Engineer: The target is a Cupin type-2 domain-containing protein: MDKDPTHSSTAAHAVFDVAAAVATLPEACSTMVADHRFVDQPAASARVFRVYSPTPPHSHASCDEYLYVLSGRCMMKFADEPAVEVGPGKLVMFQRGVVHSVPEILEEPMVFLSVDTPRREPRDIRFVSDGTGTPDTFMRQSQQAQQQ

The starting minibinder is: MTLQELFNKAIELSEELAKKYNVMVNINPPEGKVYVVLVDKKKMYEDEDEPFELTPDDDAEEIVKEVLQ

Predicted structure:
Amino acid sequence: MDKDPTHSSTAAHAVFDVAAAVATLPEACSTMVADHRFVDQPAASARVFRVYSPTPPHSHASCDEYLYVLSGRCMMKFADEPAVEVGPGKLVMFQRGVVHSVPEILEEPMVFLSVDTPRREPRDIRFVSDGTGTPDTFMRQSQQAQQQ
Amino acid sequence: MTLQELFNKAIELSEELAKKYNVMVNINPPEGKVYVVLVDKKKMYEDEDEPFELTPDDDAEEIVKEVLQ
């Protein structure tokens, strides 16, 4: 199976095998996220990613993000709103600057198709400490779980 | 090595990185690179993370060893 998505970065059109891209993500690992980007152009990036552990509150400064749930089920939290459950077939959108998190994974594998517009810079992630106790509490729980 | 093999290696090395950092690993075939995004768990809120990139020609073990010092 010789899939090479690098051709998409220079082409005006392409068809991607999303399942094949998902298959490149490990079944288990110590990272919070493993991410396979198959479109990387100034106007947009497209990727699949798997979440292996809860993600703390964070935002992206330069891109809006559209997430489609491919598999799994999790709680997602946006800004100060109550967490919502999402599962396969849900499309989630948040604009740049919106703080979001995955406080709980309910069913694995938790996998999203994501499109960012404009392109997501790899370093464009900012974790939040706002003094409310939600972001800091979430981080302490995640760190304690990793210590086991 | 291939880019996929490099990605798998970076995932392996992330076990040690995850002891100190929140780690995200990205394979980017369009650029021919693997990115490793690290946020020091003690400095997470200071917005001072510095991702590093790897290509198949890099010695990923040596780079990670250097980061962990």

All structures and outcomes here come from computation, not measurement.

How does F7L, in the binder's first helix, fare?

Analyst: The starting design has no reliable placement on the target, so F7 has no assignable partners. The substitution is expected to hurt. The variant's placement is also uncertain, leaving the loss unexplained.

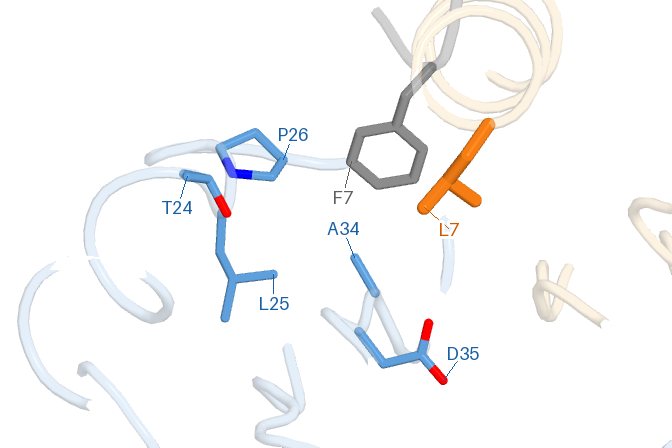
F7L, with the old side chain gray, the new one orange, and target residues including L25 and P26 blue. In every panel, a dashed line is a polar contact in that particular model; the text goes by what most predictions agree on, which may be fewer bonds.

Engineer: What about I11W, in the same helix?

Analyst: I11's partners are likewise unknown. Tryptophan is expected to hurt, and there is no dependable pose to show why.

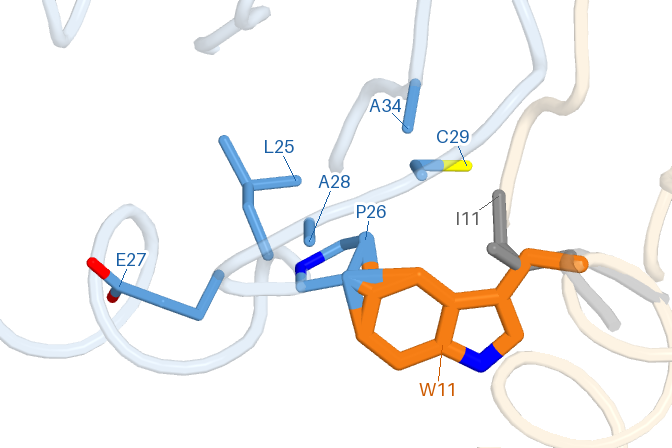
I11W with target L25, P26, C29 and A34.

Engineer: And M44F, in a binder loop?

Analyst: M44 cannot be placed against the target either. Phenylalanine is expected to make little difference, and the docking stays unresolved.

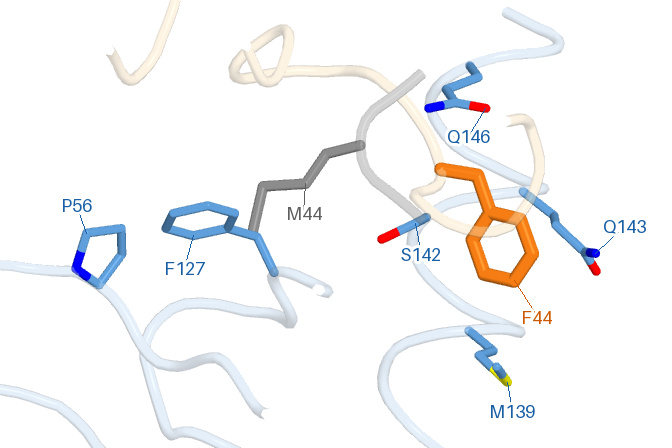
M44F with target P56, F127 and M139.

Engineer: What does V25I do in the binder's first strand?

Analyst: V25 has no trustworthy contacts, and the substitution is expected to be neutral. The extra carbon leaves the pose unsettled.

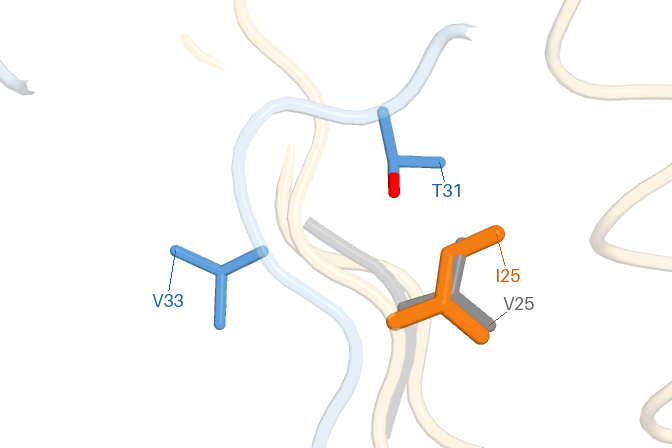
V25I with target T31 and V33.

Engineer: And E61D, in the second helix?

Analyst: What E61 touches is uncertain. Shortening it while keeping its charge is expected to change little. No clear pose emerges, and the start remains the incumbent, the best design so far.

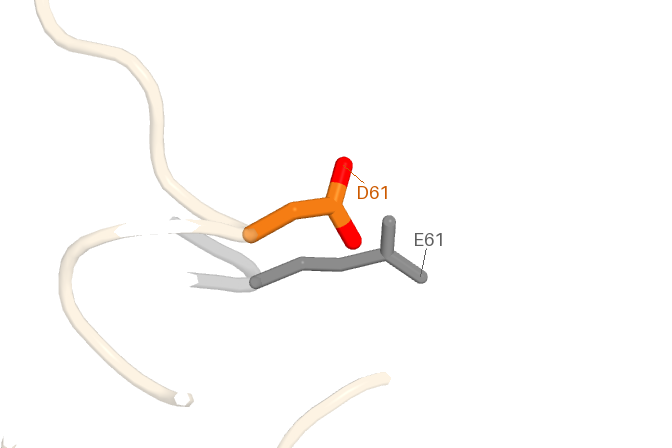
E61D, with no target residue near enough to draw.

Engineer: How about N22I, in the first strand?

Analyst: N22 has no assignable partners. Isoleucine is expected to help greatly, and this variant becomes the incumbent. The binder now has a defined pose, with I22 resting against target M32 and F127. Replacing a polar amide with a hydrocarbon probably lets it cover that greasy patch, and isoleucine's branched shape also suits a strand.

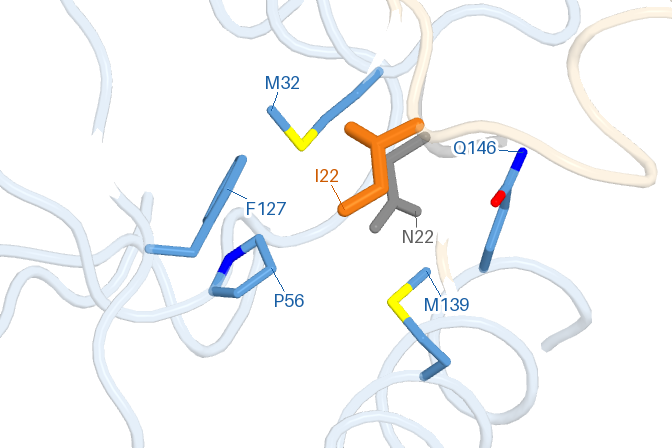
N22I with target M32, P56 and F127.

Engineer: With I22 in place, what does E15D do in the first helix?

Analyst: E15 only grazes target S30. The substitution is expected to be neutral. Aspartate forms a hydrogen bond to S30, but such a bond may do little more than replace one with water.

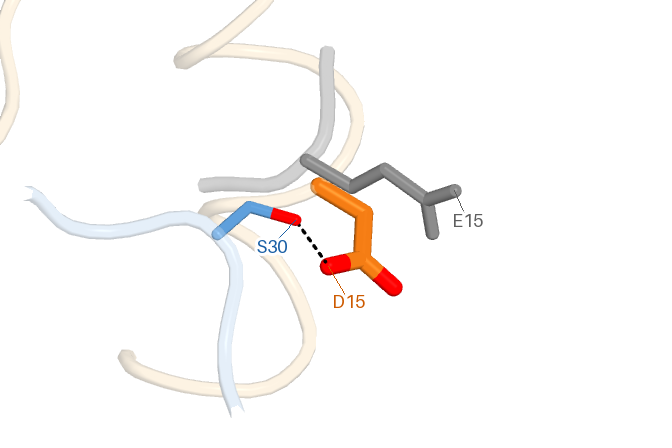
E15D with target S30.

Engineer: What about M24F in the first strand together with M44E in the loop?

Analyst: Binder M24 lies against target M32, V33 and I125, while M44 meets target P56, F127 and P135. The pair is expected to hurt, so both methionines stay.

F24 keeps the old partners and adds target F127, but E44 has no lasting contact. Elsewhere, binder I22 reaches target P135, and binder K41 gains backbone hydrogen bonds with target T134 and D136. Putting a charge beside a nonpolar patch is a plausible cause of the loss, though neither substitution is isolated.

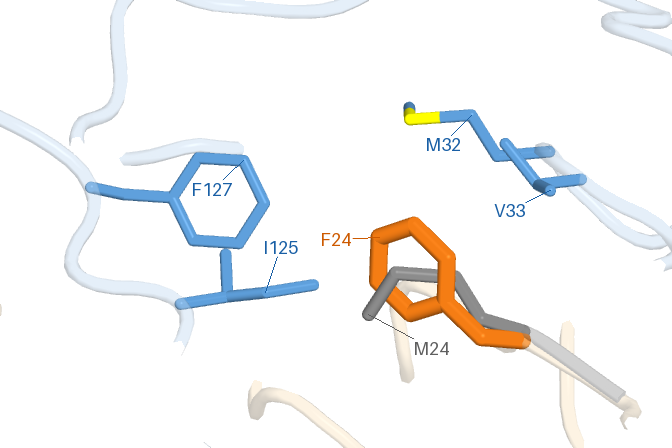
M24F with target M32, V33, I125 and F127.

Engineer: And P51W, in the third strand?

Analyst: P51 leans on target R123. No real change is expected. Tryptophan meets the same arginine, so its bulk finds no new partner, and binder P30 loses touch with target S9.

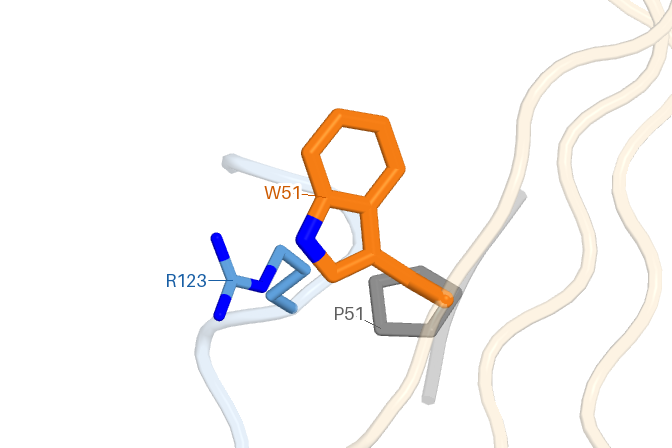
P51W with target R123.

Engineer: How does V25I fare on this incumbent?

Analyst: V25 makes backbone hydrogen bonds with target V33 and D35. Isoleucine is again expected to be neutral. It keeps those bonds and touches target T31, while binder M24, E31 and Y45 lose contacts with target V33, R119 and P135, respectively. The position seems to work mainly through its backbone.

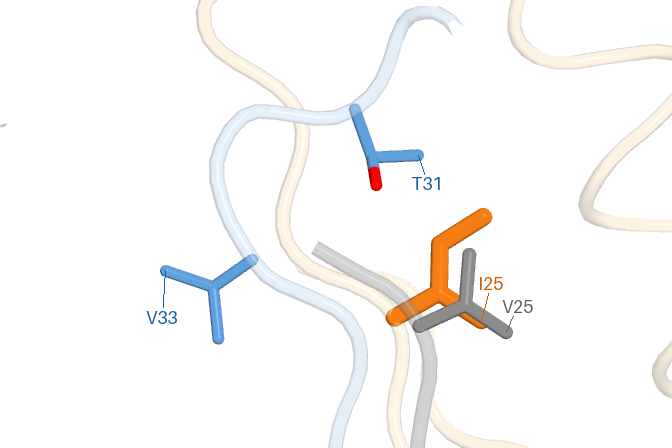
V25I with target T31 and V33.

Engineer: What about its neighbor, N26E?

Analyst: N26 sits against target D35, hydrogen bonding to both its side chain and its backbone. Glutamate is expected to help greatly, and it joins I22 in the incumbent.

E26 lies against target D35 and R37 and forms a salt bridge with the arginine. The longer, negative side chain probably gains enough there to outweigh the like charge of D35, the lost hydrogen bonds and the loss of binder E31's salt bridge to target R119.

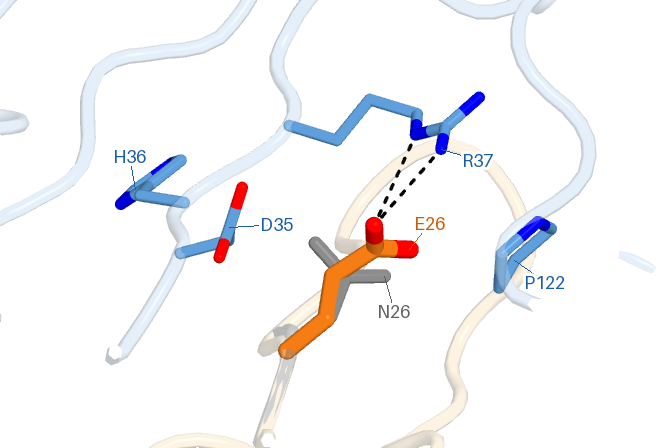
N26E with target D35, H36, R37 and P122.

Engineer: And V25L, in the same strand?

Analyst: V25 still pairs with the backbone of target V33 and D35. Leucine is expected neither to help nor to hurt. It preserves the pairing and adds target T31, while binder F7 leaves target P26 and binder K41 leaves target M139. Valine stays, though any of these aliphatic residues appears to serve.

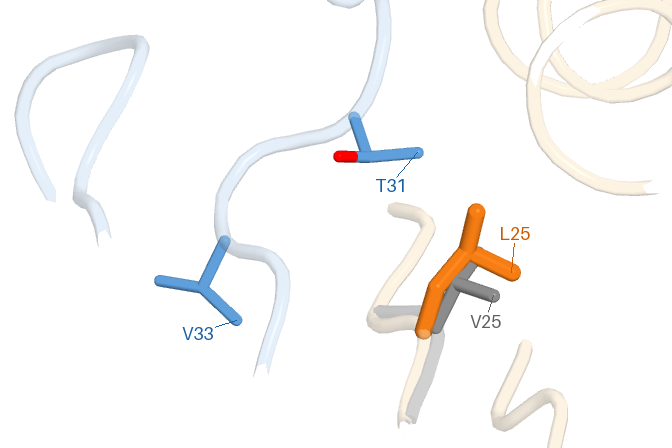
V25L with target T31 and V33.

Engineer: What happens with D49P in a loop plus P51V in the third strand?

Analyst: D49 forms a salt bridge with target R123, which P51 also touches. Together the substitutions are expected to help, and both enter the incumbent.

P49 rests on target I125, and V51 covers target P122 as well as R123. Binder E48 takes over from D47 in a salt bridge to target R126. Broader nonpolar contact with this target loop may explain the gain, but the credit belongs to the pair.

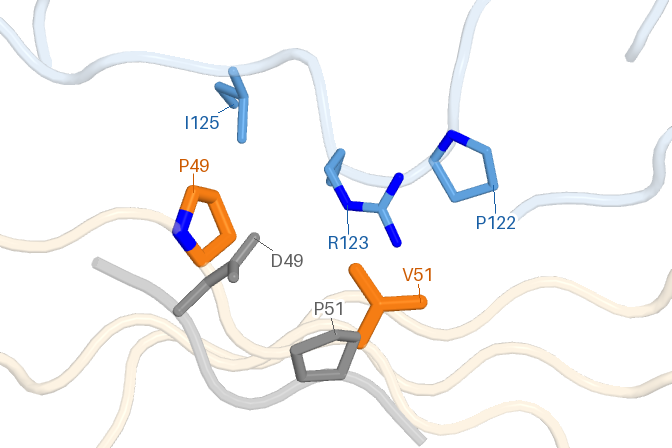
D49P and P51V with target P122, R123 and I125.

Engineer: How about I27K, in the first strand?

Analyst: I27 bonds to the backbone of target D35 and R37 and lies against H36. Lysine is expected to make little difference, so isoleucine stays. K27 retains those contacts and adds hydrogen bonds to target T24 and H36. Binder F7 gains target A34, while binder P30 loses target F38. The cost of pinning down a flexible, charged side chain may cancel the new bonds.

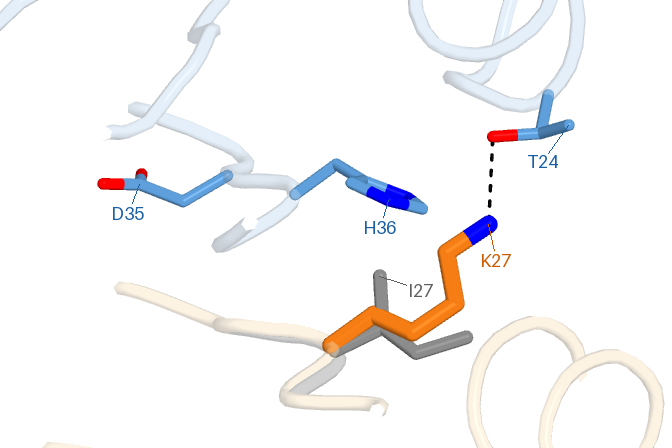
I27K with target T24, D35 and H36.

Engineer: And A18V in the first helix with V23N in the first strand?

Analyst: A18 touches target S30, while V23 touches target T31 and pairs with the backbone of M32. The expected effect is neutral, leaving the incumbent unchanged.

V18 still meets S30, and N23 keeps the pairing but trades packing for a backbone hydrogen bond with T31. Binder S14 and P49 gain contacts with target T31 and R123, while binder Y45 and E48 lose theirs with target P135 and R126. These exchanges may simply balance.

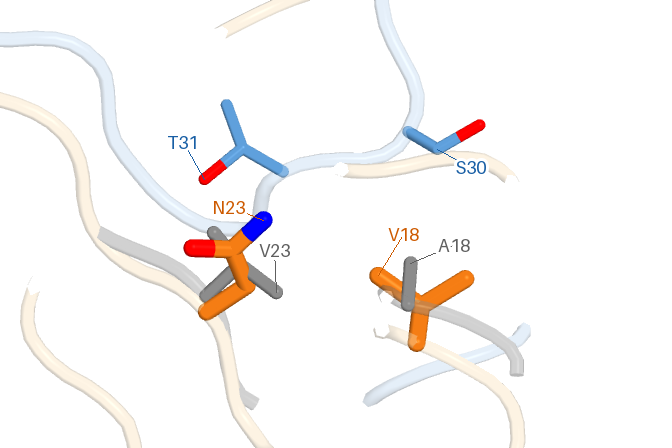
A18V and V23N with target S30 and T31.

Engineer: What does M44I do in the loop?

Analyst: M44 spans target P56, F127 and P135. Isoleucine is expected to leave things about level and is not kept. It touches only F127, suggesting that contact with the two prolines is dispensable when a nonpolar side chain still meets that ring.

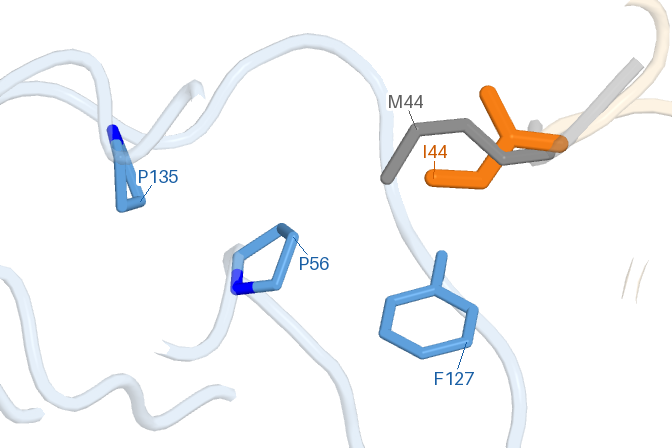
M44I with target P56, F127 and P135.

Engineer: And M24Y in the first strand with V51Q in the third?

Analyst: M24 nestles among target M32, V33 and I125, and V51 covers target P122 and R123. This variant is expected to hurt.

Y24 keeps V33 and reaches P122 but gives up M32 and I125. Q51 loses P122, staying against R123 and hydrogen bonding to its backbone. Binder V37 and P49 also gain R123, but binder A18 leaves target S30, and binder V25 loses its backbone bond to target V33. Tyrosine may disturb the strand pairing, although the polar glutamine could also be responsible.

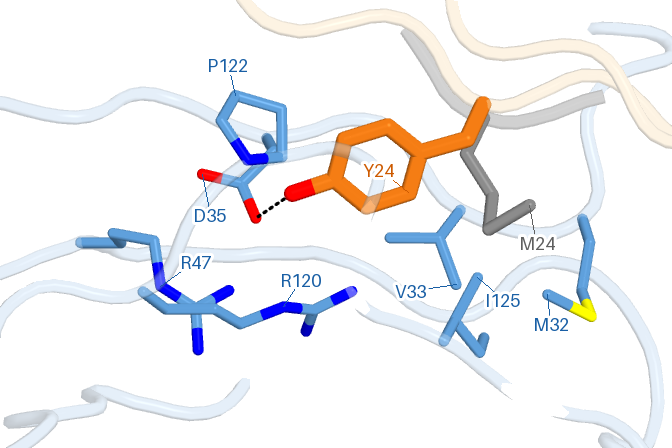
M24Y with target M32, V33, P122 and I125.

Engineer: Which design ranks best overall?

Analyst: The incumbent carrying N22I, N26E, D49P and P51V. It ranks far above the start and has a confidently predicted interface. Its sequence is: MTLQELFNKAIELSEELAKKYIVMVEINPPEGKVYVVLVDKKKMYEDEPEVFELTPDDDAEEIVKEVLQ

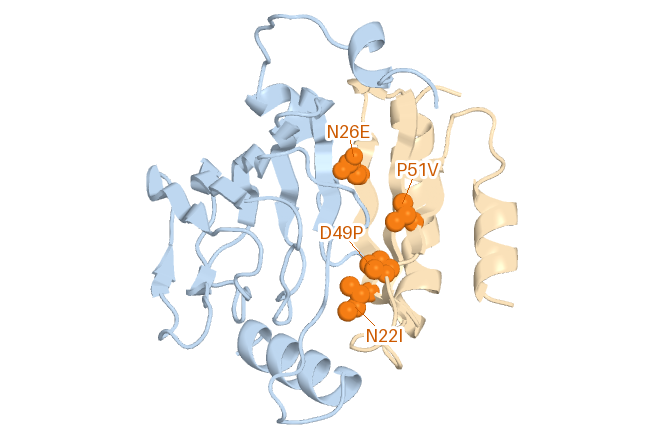
The final complex, with the target pale blue, the binder pale orange and the side chains that differ from the start as orange spheres.

Engineer: So what does this target want from a binder?

Analyst: The predictions favor a strand whose positions 23, 25 and 27 pair with the backbone of target M32, V33, D35 and R37. The largest gains come from side chains on that strand: a nonpolar isoleucine at 22 against target M32 and F127, and a glutamate at 26 reaching target R37.

Around it, they favor methionine at 24, a nonpolar residue at 44 beside target F127, and proline at 49 with valine at 51 against target P122, R123 and I125. Binder F7 and I11 cover the target loop around P26 in the final model and look worth keeping, though F7L and I11W rank worse only in a setting without a reliable pose.

The predictions disfavor an aromatic at 24 combined with either glutamate at 44 or glutamine at 51, without settling which partner is at fault. Extra bulk at 25 or 51 and extra hydrogen bonds from 15 or 27 bring no expected gain by themselves.